# Fitting a helical minibinder to a CBS domain protein

A valine near the end of a helix offers its branched, nonpolar side chain at the middle of this binding site, with charged residues farther out. The target is a CBS domain-containing protein from Actinomycetota, and the binder is a 66-residue minibinder.

Target sequence: MSQVRDAMVPEPGTLDASASAQEAGERLSDPAVRAVLVCDDDGKLVGVVTRKTLVQKIVASGRDPRSTVLRDIAEPPLFTLDASIDLDDAFRALEDQDLERVPVVEDGRLVGILSRTVLQRRLAEDEPPLQQQV

Starting binder: MSEEQFLSNMTLMFKIFKILYQQASPEDKKIYLEKAQKILENADKMSPEELMKEMAKLLDEMEDRQ

The two are predicted to dock like this:
């Protein structure tokens, strides 16, 4: 039986909770980067920072991105998965939440990222092709 | 706010604007530039905080459309 850890991408890129909003902005200057995962010294997932986070909590409020630490602005992740969850259950959860990418945790520690696209591709390889729709 | 704080915040704002602008359709690019120009035409009538709030509103609209 496949688990989330078997399909996740390990070693996701992160920033420490003491890093600055400016550092998150530098990561988010790459269009391919949609979110920065923020972890503490113990590797625990503290939260998520997106361009919307920076707009709402830094730009709109006039805060200095150089001196605002990510711990103060990171938003709770909308959804996380445990690494031991059954892969089919994870697929259903991603579809139910309409999420493209979800942090994978183990005892609160960030251990990977699970992609809805990767899951759909992997599961389609084990099923007949779906009929194309208009 | 200090000039250094203002410049740092504006730098971040422009980085985000550039990303959202580059990803936008040709039609949306025109809309975003017109809205940004209107904000800037009124910039001398705004405090730095007000200007940042107006630019943040534009950025939120750009993100919601994409």
């Amino acid at each position: 039986m496949s688990q989330v850890r078997d399909a996740m991408v390990p070693e996701p890129g992160t920033l420490d909770a003491s890093a600055s909003a400016q550092e998150a902005g530098e990561r988010l200057s790459d269009p391919a980067v949609r979110a920065v995962l923020v972890c503490d010294d113990d590797g625990k997932l503290v939260g998520v920072v997106t361009r919307k986070t920076l707009v709402q909590k830094i730009v709109a409020s006039g805060r200095d991105p150089r001196s605002t630490v990510l711990r103060d602005i990171a938003e709770p992740p909308l959804f996380t998965l445990d690494a031991s969850i059954d892969l089919d259950d994870a697929f259903r959860a991603l579809e139910d939440q309409d999420l493209e990418r979800v942090p994978v945790v183990e005892d609160g520690r960030l251990v990977g990222i699970l992609s809805r696209t990767v899951l759909q591709r992997r599961l389609a390889e084990d099923e007949p092709p779906l009929q194309q729709q208009v | 706010m200090s000039e250094e704080q203002f410049l740092s915040n504006m730098t971040l704002m422009f980085k985000i604007f550039k990303i959202l602008y580059q990803q936008a359709s040709p039609e949306d690019k025109k809309i975003y530039l017109e809205k940004a120009q209107k904000i800037l035409e009124n910039a001398d009538k705004m405090s730095p905080e007000e200007l940042m709030k107006e630019m943040a509103k534009l950025l939120d609209e750009m993100e919601d459309r994409q």

That valine is target V59, and the binder's first and third helices both rest against it. All structures and binding changes here are computational predictions, not observations. Each trial makes replacements in the reference, the best binder so far, and they carry forward only if predicted affinity rises.

## I16N and I19S

In the first helix, binder I16 lies against target R51 and V55, and binder I19 against target S29, P31 and R51. What happens when both become polar?

Predicted affinity is far lower. Neither new residue keeps a steady contact, and the binder sits differently. Lost nonpolar packing is the likely cause, though the two replacements cannot be judged separately.

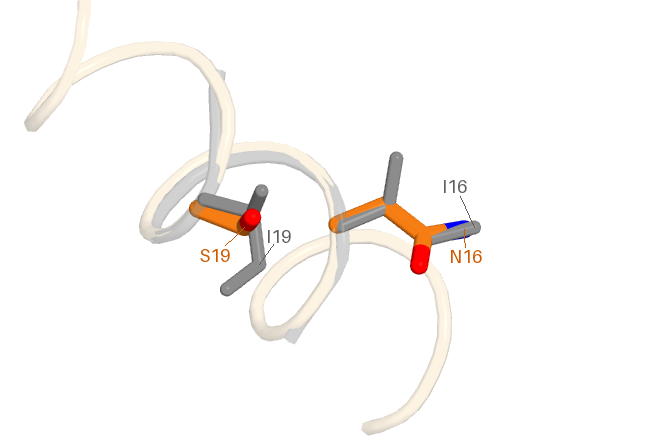
I16N and I19S are shown with the old binder laid onto the new pose, old side chains gray and new ones orange; target residues, blue in close-ups, are too distant to draw. Throughout, dashed lines are the polar contacts of just the one model drawn; the description keeps to bonds found in a majority of the models.

## K53T and L59W

In the third helix, binder K53 grazes target A60, and binder L59 rests on target V55. How do threonine and tryptophan fare in their places?

The pair is expected to reduce affinity greatly. The binder can no longer be placed with confidence, so crowding of target V55 by tryptophan is only a guess.

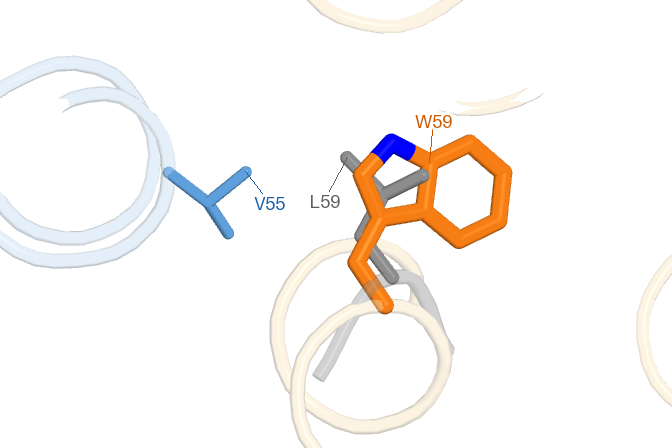
Binder L59W is shown with target V55.

## M52L

Binder M52, in the third helix, only brushes target V59, A60 and G62. What does leucine do here?

Predicted affinity is higher, and M52L joins the reference. Leucine settles against target V59, which its shorter, branched shape probably fits better. Elsewhere, binder Q5 gains a hydrogen bond to the backbone of target G62, and binder N9 meets target P65.

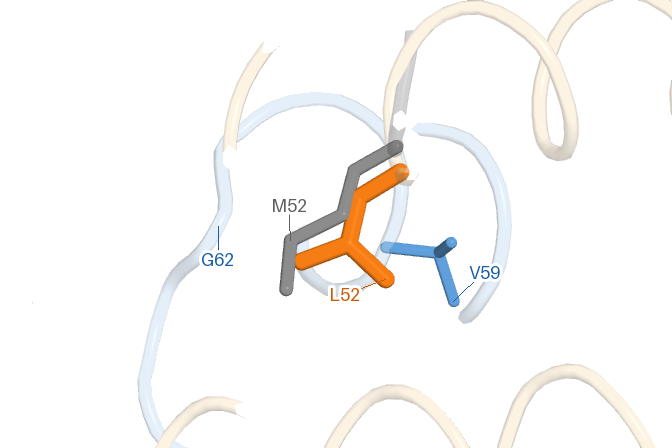
Binder M52L appears beside target V59 and G62.

## A56G

Binder A56, a turn farther along, nestles against target V59 and A60. What follows from removing its methyl group?

This replacement is expected to reduce affinity. Glycine only skims target V55, V59 and A60, and binder L52 loses its packing against target V59. A new hydrogen bond from binder D60 to target Q56 apparently does not compensate, and glycine may also loosen the helix.

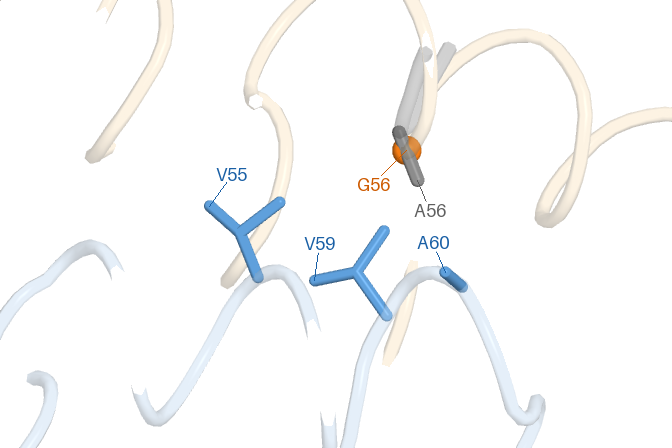
Binder A56G is drawn with target V55, V59 and A60.

## E63K

Binder E63, late in the third helix, lies along target K52 and hydrogen-bonds to its backbone. How does reversing the charge play out?

Predicted affinity is much lower. The new lysine finds no lasting partner, and the pose changes, plausibly through repulsion from target K52.

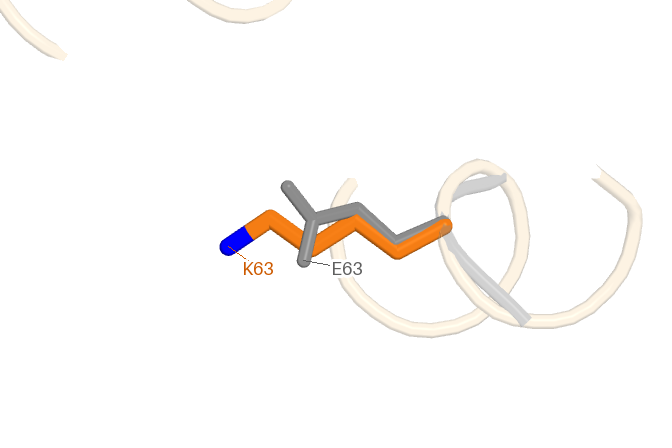
Binder E63K is shown with the old binder laid onto the new pose and no target residue near enough to draw.

## S8A and D60L

Binder S8, in the first helix, touches target P65 and R66 and hydrogen-bonds to the latter. Binder D60, in the third, scarcely reaches target V55 and Q56. What if both become nonpolar?

Together they are expected to enhance affinity, and both enter the reference. Alanine keeps the packing without the hydrogen bond, while leucine covers target K52, V55 and Q56. That added surface may outweigh the losses, which include binder L12's contact with target P65 and binder E63's hydrogen bond.

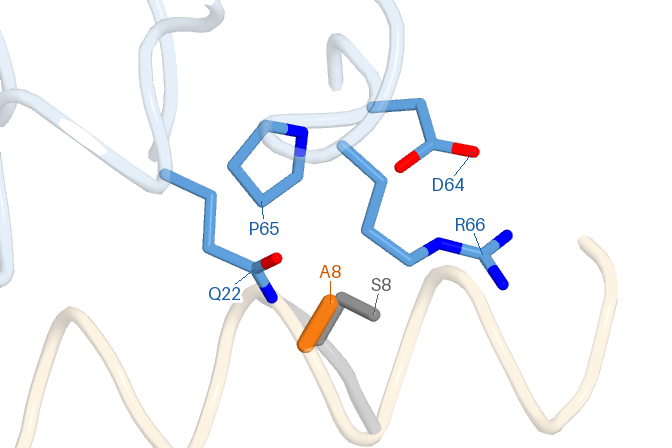
Binder S8A appears with target Q22, D64, P65 and R66.

## I19K and L60K

Binder I19 rests on target S29, P31 and R51, and binder L60 on target K52, V55 and Q56. What comes of putting lysine at both?

Predicted affinity is far lower, and no reliable pose emerges. Positive charges near target R51 and K52 could be responsible, but neither replacement is tested alone.

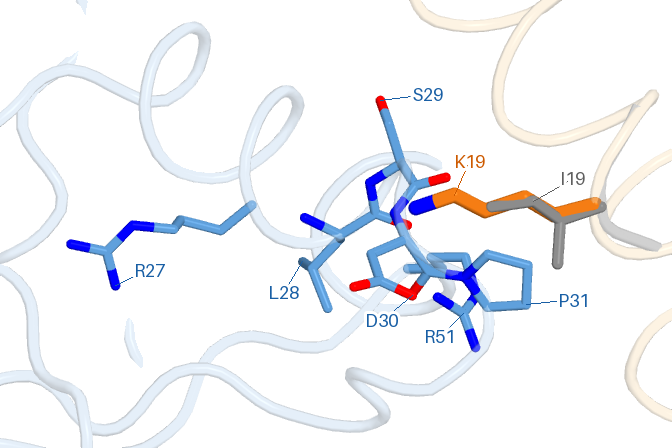
Binder I19K, laid onto the earlier design's pose, is shown with target R27 through P31 and R51.

## Q23W and A56F

Binder Q23, in the first helix, grazes target P31, while binder A56 sits against target V59 and A60. How does the site respond to two aromatic rings?

A large reduction in affinity is expected, and the binder's placement becomes uncertain. Phenylalanine may be too big for alanine's space, although tryptophan could also contribute.

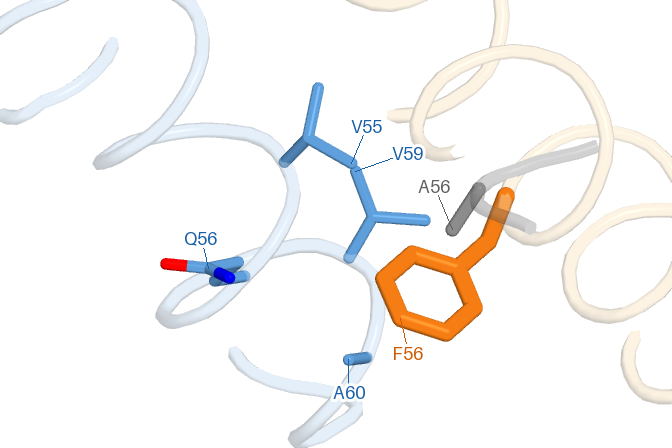
Binder A56F is drawn with target V55, Q56, V59 and A60.

## M1S

Binder M1, in the loop that starts the chain, leans on target G62. What does serine change?

Predicted affinity is about the same, so the reference stands. Serine only brushes target R66, while binder Q5 gains contact with target R63. The terminal contact seems dispensable.

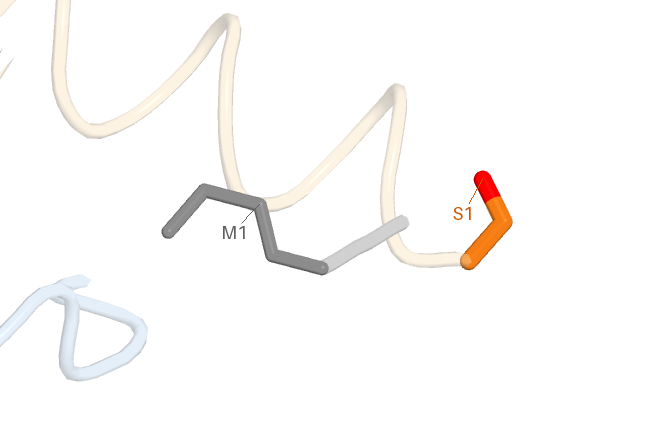
Binder M1S is shown with the old binder laid onto the new pose and no target residue within drawing distance.

## L60N

Binder L60 spans target K52, V55 and Q56. How does asparagine, similar in size but polar, compare?

It is expected to reduce affinity. Asparagine makes only faint contact with target V55 and Q56, suggesting that leucine's nonpolar surface matters in its own right.

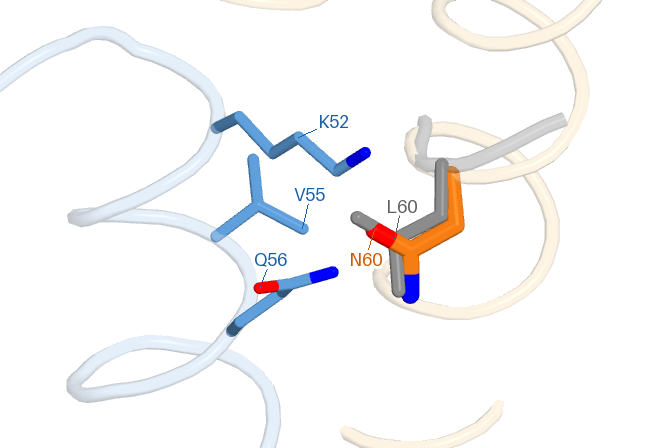
Binder L60N appears beside target K52, V55 and Q56.

## I16W

Binder I16 contacts target R51 and V55. What happens with the much larger tryptophan?

Predicted affinity is essentially unchanged, and isoleucine stays. Tryptophan spreads over target G25, S29, R51, L54 and V55, hydrogen-bonding to S29 and the G25 backbone. However, binder L12 loses target L54 and I58, and binder M1 loses target G62, so gains and losses may cancel.

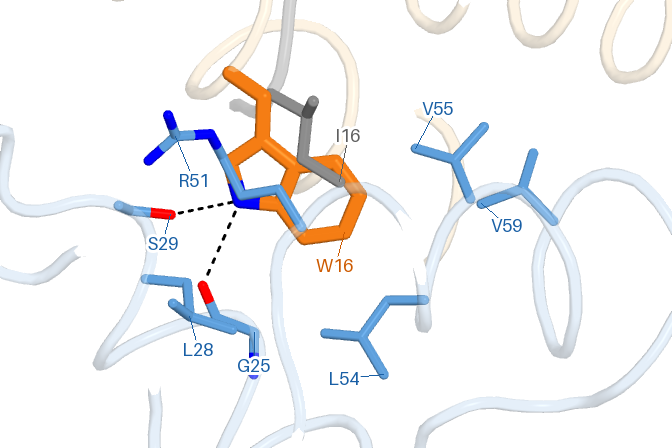
Binder I16W is shown among target G25, L28, S29, R51, L54, V55 and V59.

## E4M and K15F

In the first helix, binder E4 forms a salt bridge with target R66, and binder K15 lightly touches target E26 and S29. What if both charges give way to nonpolar groups?

No appreciable change in affinity is expected, and neither is kept. Methionine hardly reaches target R66, while phenylalanine rests on target S29. These positions may be too exposed to matter much.

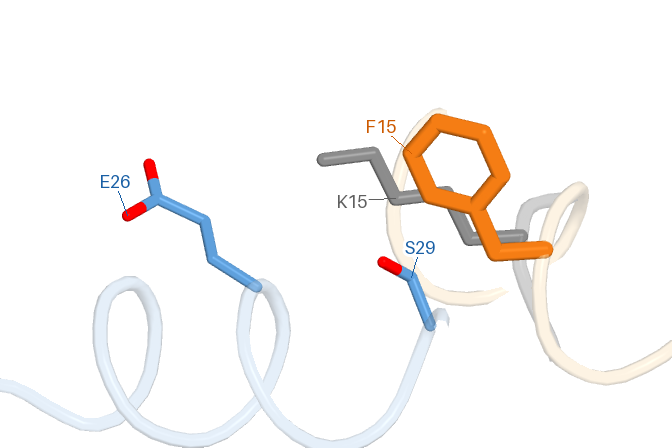
Binder K15F is drawn with target E26 and S29.

## I19Y

Binder I19 fits against target S29, P31 and R51. How does tyrosine fare there?

Predicted affinity is lower. Tyrosine keeps target P31 and R51 but loses S29, and the salt bridge from binder D64 to target K52 disappears. The ring probably fits this spot less well than a compact, branched group.

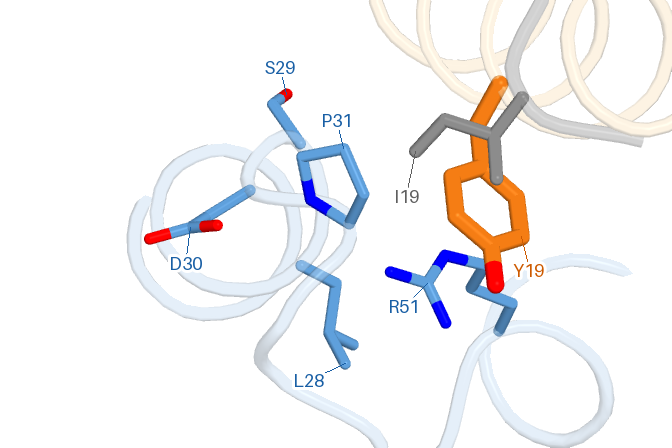
Binder I19Y appears with target L28, S29, D30, P31 and R51.

## I19V and E63D

Binder I19 touches target S29, P31 and R51, and binder E63 lies along target K52. What results from trimming one carbon from each?

The pair is expected to enhance affinity, and both join the reference. Valine keeps isoleucine's partners, aspartate only grazes target K52, and binder L60 loses its packing against that lysine. These contacts do not explain the gain, and neither replacement can take sole credit.

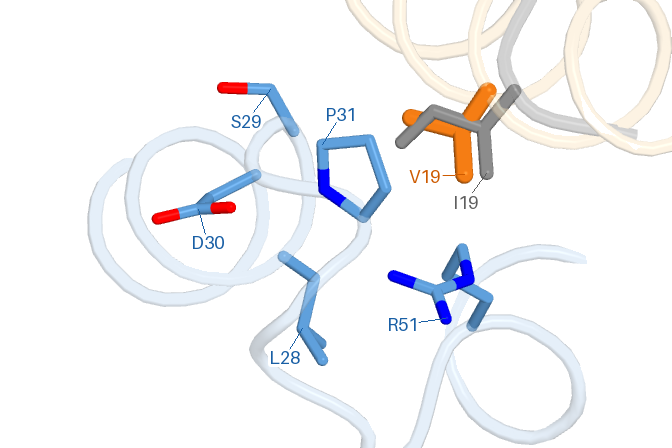
Binder I19V is shown with target L28, S29, D30, P31 and R51.

## E4L

Binder E4 pairs with the charge of target R66. What does leucine do in its place?

Predicted affinity holds about level, and glutamate stays. Leucine merely skims target R66, while binder K15 gains a salt bridge with target E26, which may offset the one lost.

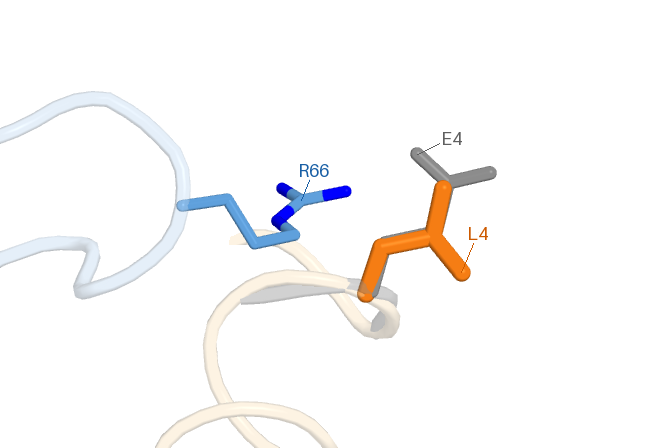
Binder E4L is drawn beside target R66.

## E4N and Q66I

Binder E4 has its salt bridge to target R66, whereas binder Q66, at the chain's end, has no regular partner. How do asparagine and isoleucine compare?

Affinity is expected to stay much the same, so neither carries forward. Asparagine just brushes target R66, and isoleucine finds no steady contact. The salt bridge seems to add little, perhaps because water competes for both charges.

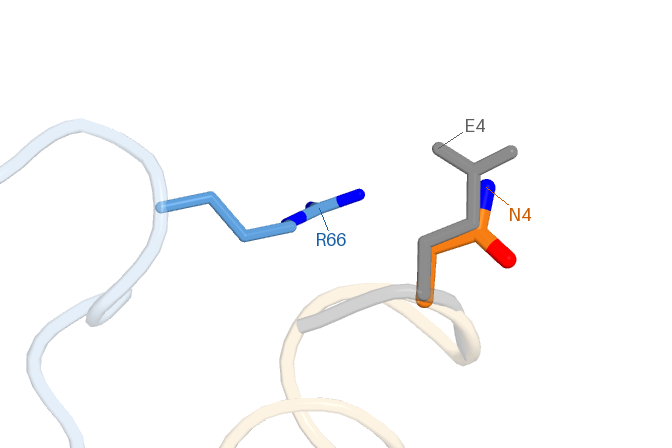
Binder E4N appears with target R66.

## V19W

Binder V19 sits against target S29, P31 and R51. What follows when it becomes tryptophan?

Predicted affinity is far lower. Tryptophan touches target P31, R34 and R51 but gives up S29, as does binder K15. Its bulk probably lifts this part of the helix away from target S29.

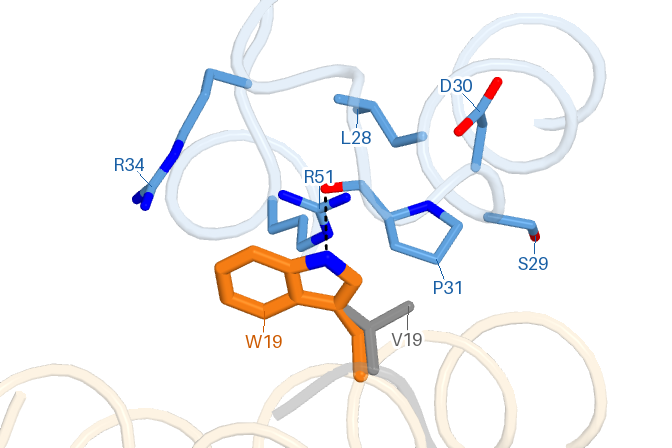
Binder V19W is shown among target L28, S29, D30, P31, R34 and R51.

## The resulting design

The best design is the reference formed by I19V and E63D, which also carries S8A, M52L and D60L. Its predicted affinity is far higher than the starting binder's, and its interface is modelled with confidence.

Final binder: MSEEQFLANMTLMFKIFKVLYQQASPEDKKIYLEKAQKILENADKMSPEELLKEMAKLLLEMDDRQ

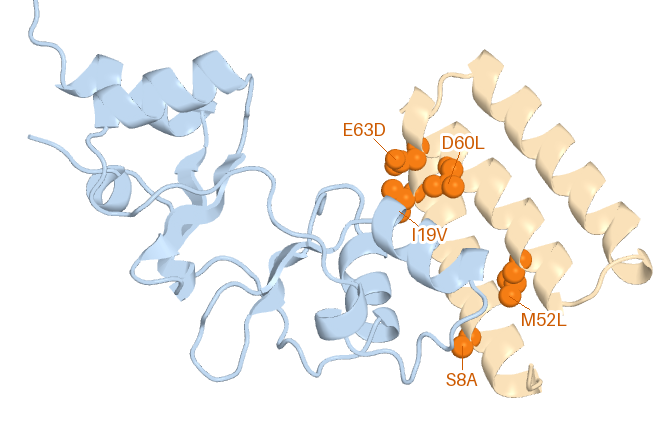
The whole final complex is shown with the target pale blue, the binder pale orange and the side chains that differ from the start as orange spheres.

## What this target wants

The predictions favor well-fitted nonpolar side chains around target V55 and V59: leucine at binder positions 52 and 60, and alanine at 56. Binder L12, M13 and L59 also cover this patch, though none is tested alone. Binder position 16 accepts isoleucine or tryptophan, whereas 19, facing target S29, P31 and R51, does best with compact valine or isoleucine. Near target K52, an acidic residue is favored at binder position 63. Binder positions 1 and 4 tolerate change.

The predictions argue against aromatic rings at binder position 19, glycine at 56, asparagine at 60 and lysine at 63. Polar residues at 16 and 19, lysines at 19 and 60, and large rings at 56 or 59 also look unfavorable, although that evidence comes only from paired replacements.